# Designing an antibody Fv against an acyl carrier protein from Actinomycetes

Target sequence: MGLGVPSRDEVAQQFERLLSGAVGRDVVDRWAGRFFVEDVDVADPVVWRALGRLYGIDLLDGPGGEYLHGLDQVAEWLSELRAGDGRL

Starting Fv, with each chain numbered sequentially: VH: QVQLVQSGAEVKKPGASVKVSCKASGYIFTRHDINWVRQATGQGLEWMGGMDPDDGSTGYAQKFQGRVTMTTNTAISTAYMELSSLRSEDTAVYYCVRVIFFYPFYTQLYIFHPWGQGTLVTVSS VL: QSVLTQPPSASGTPGQRVTISCSGSSSNIENYYISWYQQLPGTAPKLLIYSNDERPSGVPDRFSGSKSGTSASLAIGGLQSEDEADYYCAAWDSDLSGGGVFGGGTRLTVL

Folding the sequences together gives this model.
């Protein structure tokens, strides 16, 4: 699968799948990370910021700790991504 | 393609300073940190420190605290590392390297990519 | 003080599978991503593995990474003469004030 620039809708779908539990955090983390490591030219700063919030989403706050960002934060980030869609 | 291109080799006397430049291209310079790593001949990689070009913040390894200064000029997408009070044991290849980090501040994901070609600094009397 | 420990050398013959270990602690490998770098003689290091087991484009699939507990492993299958290089693991370490740490490096010889 070649890496194209993801649309805001495609990124929003990843947030939705996290929130619903349809995919694990590690799956979304690995999906997002390829855009950074492969230097995909993501010119839209709203999409870039959203990808950055997803890459690392499976990180814990210390051994045996909770995730650094809870689902309430993930939901807030999805709302921000969608509001940006209406302004461009 | 992303590239980091470093300034040329330097020969210095003990007590002098050296400033190595690292010009970045192929990405938005302020999106990722630049770190500096050195390698003496036949030795391993030694992390020296890093800098966030977006806000100018720095973090230096304890060994170099007080001798190293890392700066950037974002207008020309260039990072600099200056090492003062040079000694013979500072003879090494100095690399700049981009650190892929993930907003906001997932600095725990330390991935060094790509590396500059390296700058040999020789300190001899 | 946490450090990443690698064997100083490894060897194999063409076609073999070789593994290189990287031992750390809960302040680095256990809780955070590990990456691997290949340094061919006279060149800059190159990213080989990121996020424990992901390969960037251009890295052959005979290179693989894994992580268990406080240890990580780089495996090189189908060993080739051009794999002769130094290999480094790296991770973030929570005890080092936001600094990255490298393993001591492993010199791989292809016999």
């Amino acid at each position: 699968m070649g890496l194209g620039v993801p649309s805001r809708d495609e990124v929003a779908q990843q947030f939705e799948r996290l929130l619903s539990g349809a995919v694990g955090r590690d799956v979304v983390d690995r999906w997002a990370g390829r855009f950074f490591v492969e230097d995909v030219d993501v010119a839209d700063p709203v999409v870039w910021r959203a990808l950055g919030r997803l890459y690392g989403i499976d990180l814990l706050d210390g051994p045996g700790g909770e995730y650094l960002h809870g689902l309430d934060q993930v939901a807030e980030w999805l709302s921000e991504l969608r509001a940006g869609d209406g302004r461009l | 393609q992303v590239q980091l291109v470093q300034s040329g080799a330097e020969v210095k006397k003990p007590g002098a300073s050296v400033k190595v430049s690292c010009k970045a291209s192929g990405y938005i310079f302020t999106r990722h940190d630049i770190n500096w790593v050195r390698q003496a001949t036949g030795q391993g990689l030694e992390w020296m420190g890093g800098m966030d070009p977006d806000d100018g913040s720095t973090g230096y390894a304890q060994k170099f605290q007080g001798r190293v200064t890392m700066t950037t000029n974002t207008a020309i997408s260039t990072a600099y590392m200056e090492l003062s009070s040079l000694r013979s044991e500072d003879t090494a290849v100095y690399y700049c390297v981009r650190v892929i980090f993930f907003y906001p501040f997932y600095t725990q994901l330390y991935i060094f990519h790509p590396w500059g070609q390296g700058t040999l600094v020789t300190v001899s009397s | 003080q946490s450090v990443l420990t690698q064997p100083p050398s490894a060897s194999g013959t063409p076609g073999q599978r070789v593994t290189i270990s990287c031992s750390g602690s809960s302040s680095n490998i256990e809780n955070y991503y590990i990456s691997w770098y290949q340094q061919l003689p006279g060149t800059a290091p190159k990213l080989l593995i990121y996020s424990n087991d992901e390969r960037p484009s251009g890295v052959p699939d005979r290179f693989s990474g894994s992580k268990s507990g406080t240890s990580a492993s780089l495996a090189i299958g189908g060993l080739q003469s051009e794999d002769e290089a130094d290999y480094y693991c790296a991770a973030w370490d929570s005890d080092l004030s936001g600094g990255g740490v490298f393993g001591g490096g492993t010199r791989l010889t292809v016999l």

All structures and binding outcomes here come from predicted models and their interface scores, not from experiments.

## The heavy-chain loops

What does H:Y103F do in CDR-H3? It is predicted to be tolerated, ranking about level with the starting design, which remains the incumbent. The tyrosine has no stable contact with the target, and the phenylalanine only grazes target R49 and R53, so the hydroxyl appears to matter little.

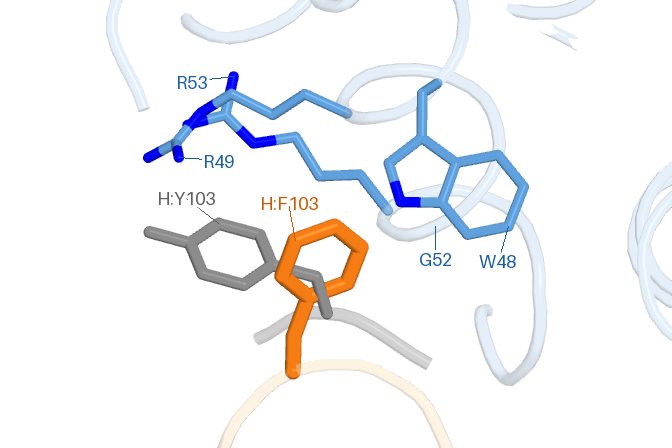
H:Y103F near target R49 and R53, with the old side chain in gray, the new one in orange and target residues in blue. Dashes in these pictures mark polar contacts in a single prediction; a bond that most other predictions lack is treated as absent in the text.

How does a variant combining H:R31H, H:R98Q, H:I100Y and L:N31Y fare? It is inferior by the score. The Fv docks differently, giving up the hydrogen bond from H:R31 to the target's V42 backbone and the salt bridge from H:R98 to target D39. All three new heavy-chain residues contact target Y55, while L:Y31 finds no lasting partner. No single substitution can be blamed.

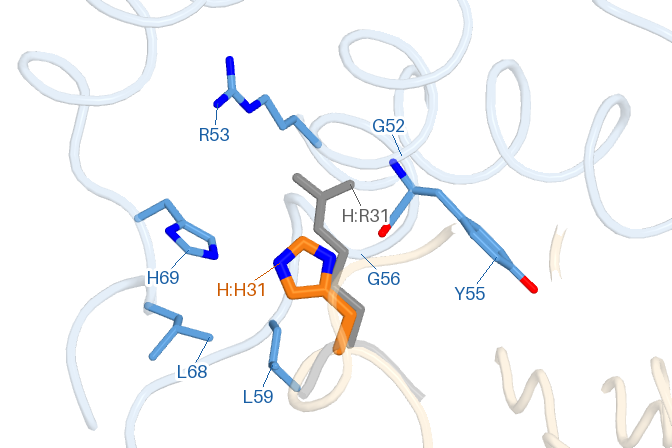
H:R31H near target R53, Y55, G56 and H69, with the old binder overlaid on the new pose.

## CDR-L1 and CDR-H1

What follows from L:Y33K in CDR-L1? Predicted affinity increases, and this variant becomes the incumbent. The tyrosine hydrogen-bonds to target D29 and D58, whereas the lysine forms salt bridges with both and lies against target L59. A positive charge probably suits these carboxylates better than a neutral hydroxyl does.

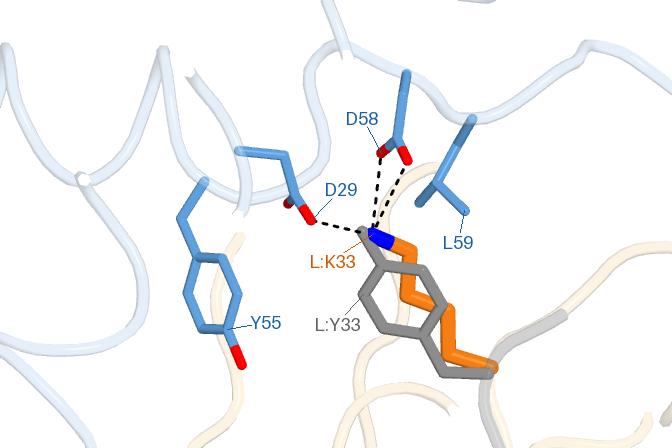
L:Y33K with target D29, D58 and L59.

And H:R31V in CDR-H1? This variant underperforms in silico. Arginine hydrogen-bonds to the target's V42 backbone and rests on W48. Valine is short and has no side-chain donor, so it loses the bond and only brushes W48, which likely explains the decline.

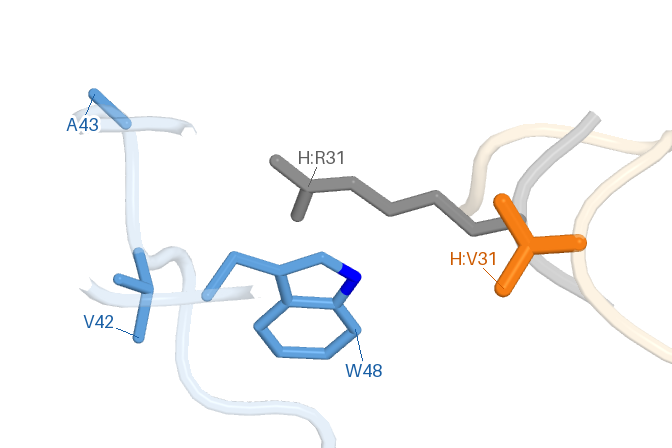
H:R31V with target V42, A43 and W48.

## In and around CDR-L2

What is the effect of L:S51Y in CDR-L2? Predicted affinity decreases. The serine only skims target Y55 in the incumbent, while the tyrosine hydrogen-bonds to target D29 and presses against D29, R30, G33 and Y55. H:I100 also gains contact with Y55, but L:E54 stops packing against target R30. The ring may crowd its neighbors, though the contacts do not settle the cause. More contact need not mean a better score.

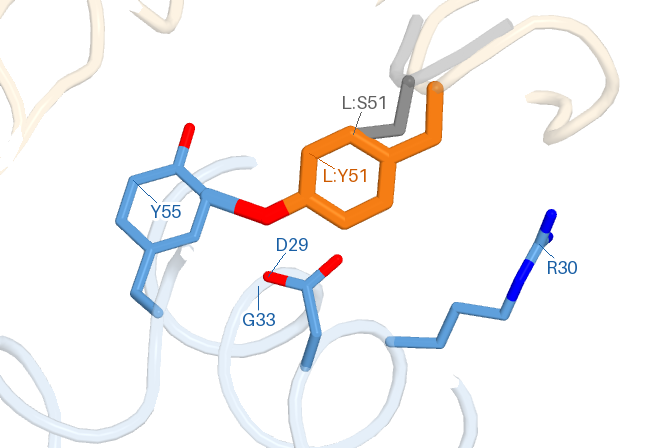
L:S51Y among target D29, R30, G33 and Y55.

What happens when H:I100K, L:S26T, L:Y50R and L:R55D come together? The set is predicted to be severely damaging. The pose shifts, and H:K100 keeps little of the isoleucine's packing on target F36 and V37. L:Y50 and L:R55 lose their hydrogen bonds to target R34, and L:R50, though paired with target D58, sits near the like charge of R30. Packing on target W48, L59 and P63 is lost too. Putting charges at nonpolar contacts is a plausible cause, but the substitutions cannot be separated.

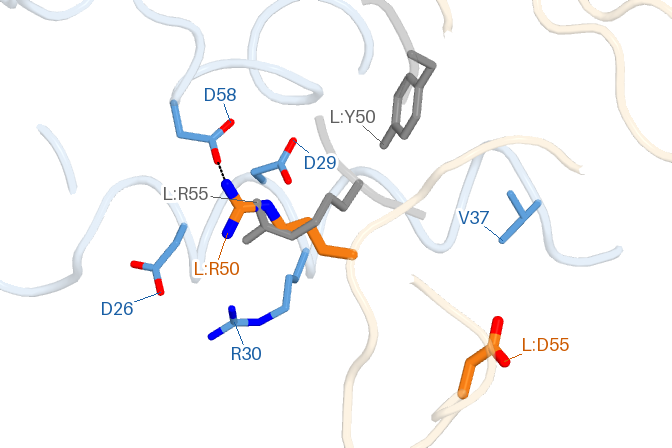
L:Y50R and L:R55D with target R30, V37 and D58, the old binder overlaid on the new pose.

How about L:Y50F, in the framework just before CDR-L2? Predicted affinity is essentially unchanged, and the incumbent stays. Phenylalanine gives up the hydrogen bond to target R34 but lies against both R34 and V37. The hydroxyl seems dispensable when the ring remains.

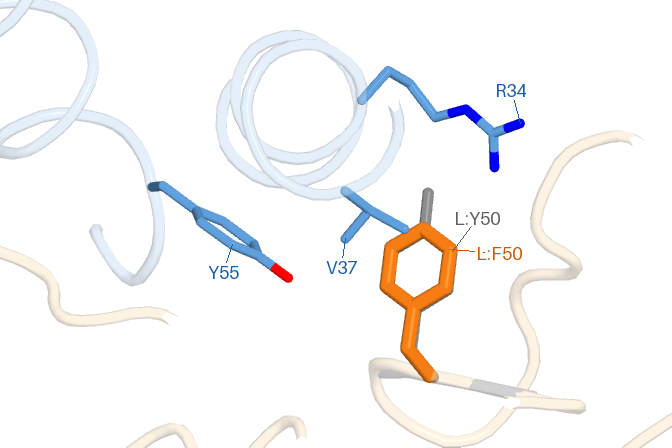
L:Y50F with target R34, V37 and Y55.

## The edges of the interface

Where does H:Y27L, in CDR-H1, leave the design? It is inferior to the incumbent by the score. The tyrosine makes only glancing contact with target D39, and the leucine has no persistent contact. So small a change hardly explains the result; the ring might help shape the loop.

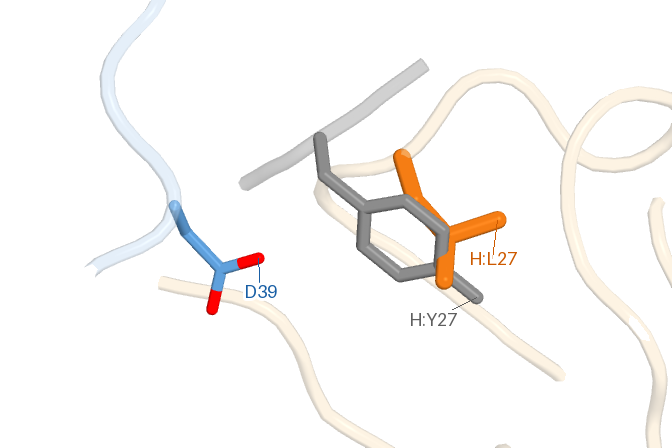
H:Y27L near target D39.

What comes of the light-chain set L:S26R, L:N31G, L:Y50Q and L:R55K? Predicted affinity decreases sharply. L:R26 and L:E30 gain packing on target P63, while L:G31 retains only a light touch there. L:Q50 still meets target V37, but positions L:50 and L:55 lose their hydrogen bonds to target R34, and L:E54 loses its salt bridge to it. Releasing R34 may contribute, although this variant isolates no cause.

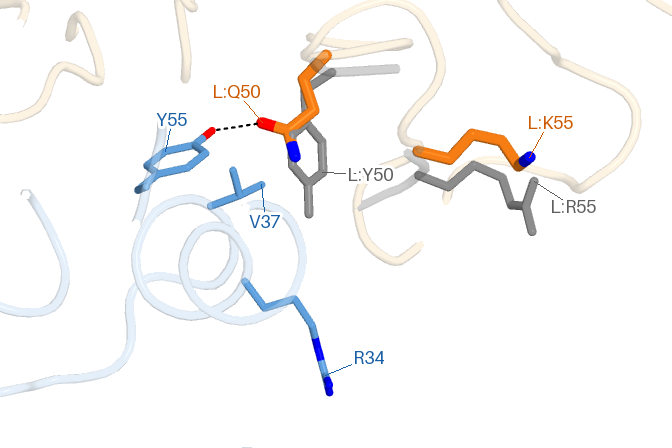
L:Y50Q and L:R55K with target R34, V37 and Y55.

## CDR-H3 and CDR-L1

What does H:F102M change in CDR-H3? The score shows no clear difference, so the incumbent is kept. Methionine packs against target F36, W48 and G52 just as phenylalanine does. This position apparently accepts a large hydrophobic side chain with or without a ring.

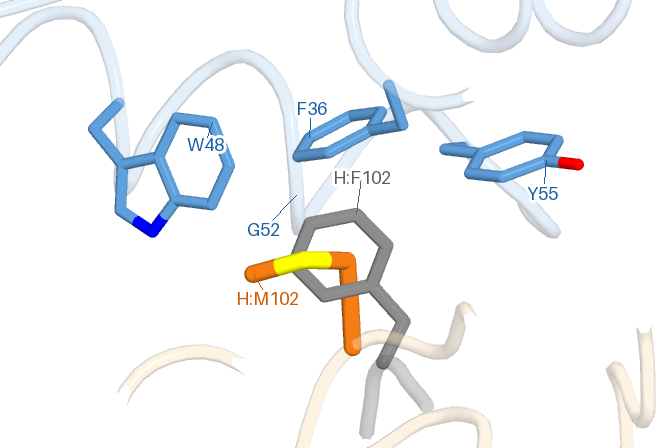
H:F102M with target F36, W48 and G52.

How do H:F105Y, H:Q108R and H:L109I in CDR-H3 perform together with L:N31I in CDR-L1? The variant outperforms the incumbent in silico, and the whole set is carried forward. Whereas H:F105 has no stable contact, H:Y105 hydrogen-bonds to the target's R53 backbone and packs against R53, Y55, G56, L59, L68 and H69. H:Y106 covers much the same patch in the starting design.

H:R108 lies along target L59 and L68, where glutamine only grazes L59, and H:I109 preserves the leucine's contacts with Y55 and L59. L:I31 covers target G62 as well as P63, while H:I111 and L:E30 gain packing on Y55 and P63, respectively. Fuller coverage of this largely nonpolar surface probably helps, but the credit belongs to the group.

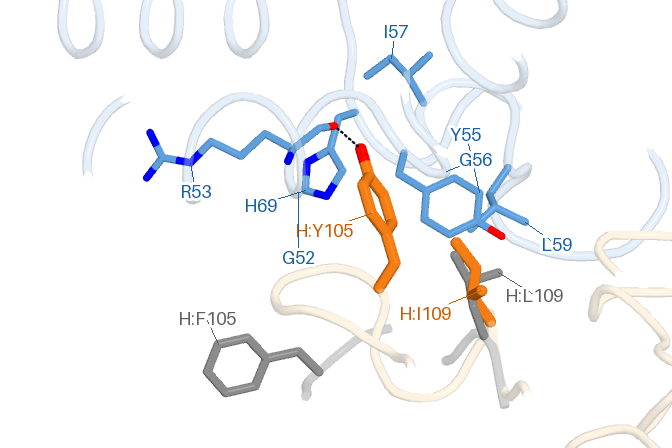
H:F105Y and H:L109I with target R53, Y55, G56, L59 and H69, the old binder overlaid on the new pose.

What about L:Y32L in CDR-L1? It is predicted to be advantageous, and the variant becomes the incumbent. Neither side chain holds a contact with the target, so the contacts offer no explanation. An indirect effect on the neighboring L:I31 and L:K33 is possible.

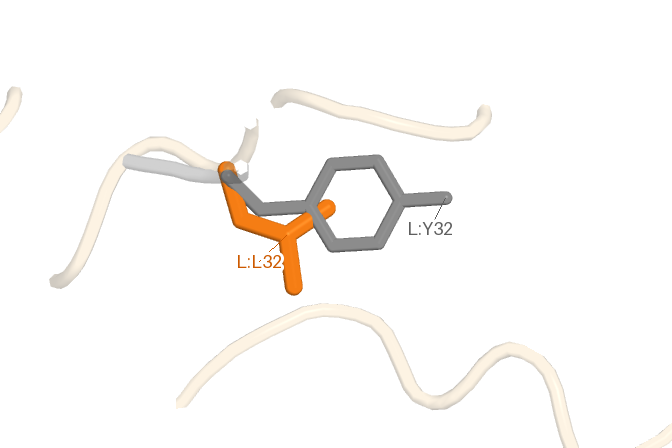
L:Y32L, with no target residue close enough to be drawn.

## Facing target W48, R30 and V37

How does H:R31Y compare in CDR-H1? It is predicted to be damaging. Tyrosine keeps the packing on target W48 but loses the hydrogen bond to the V42 backbone. Valine loses the same bond, which suggests that bulk alone cannot replace arginine's long reach to the backbone.

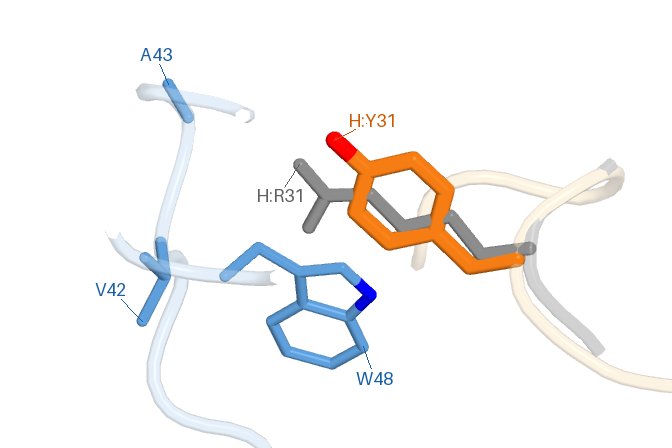
H:R31Y with target V42, A43 and W48.

And L:D53E in CDR-L2? The variant is about even with the incumbent by the score and is not adopted. Aspartate forms a salt bridge with target R30, which the longer glutamate hardly reaches, while L:S27 picks up contact with target P63. This bridge may be expendable, perhaps because L:E54 also pairs with R30.

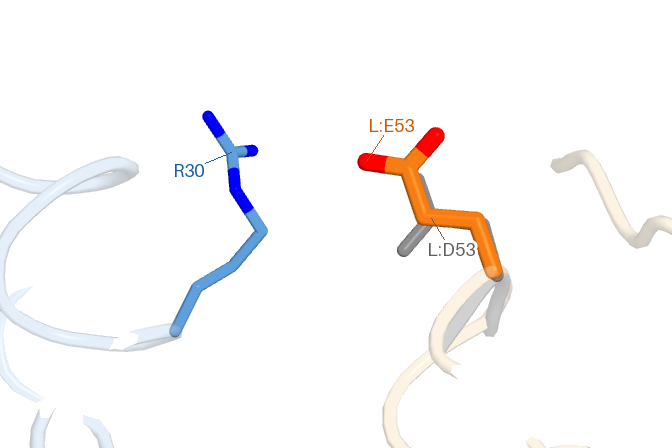
L:D53E near target R30.

What does the framework substitution L:Y50L bring? Predicted affinity decreases steeply. Tyrosine and leucine both pack against target V37, and the only contact lost is a distant one, between H:P104 and target H69. That leaves the size of the drop unexplained. Since phenylalanine is tolerated in an earlier incumbent, the aromatic ring may be what matters, perhaps by supporting nearby loops.

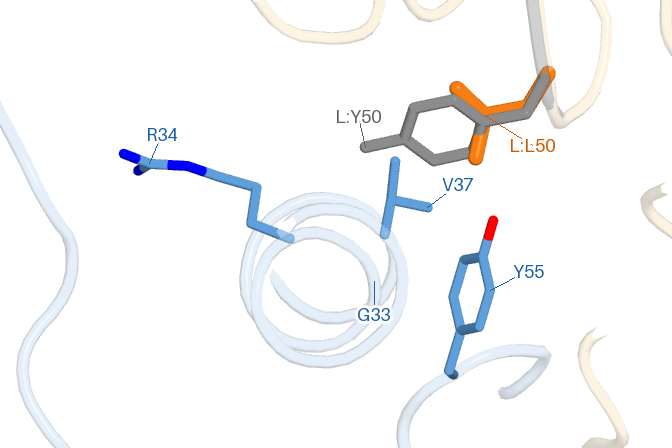
L:Y50L with target G33, R34, V37 and Y55.

## The whole interface

The best design carries H:F105Y, H:Q108R, H:L109I, L:N31I, L:Y32L and L:Y33K. It is far superior to the starting design by the score, and its interface is predicted with confidence.

Its sequence: VH: QVQLVQSGAEVKKPGASVKVSCKASGYIFTRHDINWVRQATGQGLEWMGGMDPDDGSTGYAQKFQGRVTMTTNTAISTAYMELSSLRSEDTAVYYCVRVIFFYPYYTRIYIFHPWGQGTLVTVSS VL: QSVLTQPPSASGTPGQRVTISCSGSSSNIEILKISWYQQLPGTAPKLLIYSNDERPSGVPDRFSGSKSGTSASLAIGGLQSEDEADYYCAAWDSDLSGGGVFGGGTRLTVL

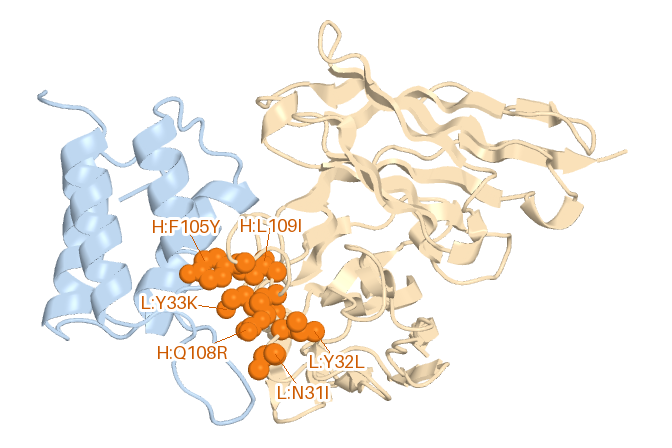
The whole final complex, with the target in pale blue, the binder in pale orange and the side chains that differ from the start as orange spheres.

Against this target, the predictions favor a lysine at L:33 to pair with target D29 and D58, and an arginine at H:31 to reach the V42 backbone beside W48. They also favor an aromatic ring at L:50 over target V37, and serine over tyrosine at L:51. Away from close contact, they prefer tyrosine at H:27 and leucine at L:32, for unclear reasons.

In the best model, hydrophobic side chains at H:100 and H:102 cover target F36, and either phenylalanine or methionine serves at H:102. H:Y105, H:R108 and H:I109 cover the surface around target Y55 and L59, and L:I31 covers P63, though these are supported only as a set. H:R98 pairs with target D39, L:D53 and L:E54 with R30, and L:S57 with E38; of these, only L:D53 is tested alone, and it accepts glutamate.

The predictions disfavor losing the backbone bond at H:31, removing the ring at L:50 and adding bulk at L:51. Less certainly, they argue against placing charges on the patch around target F36 and V37.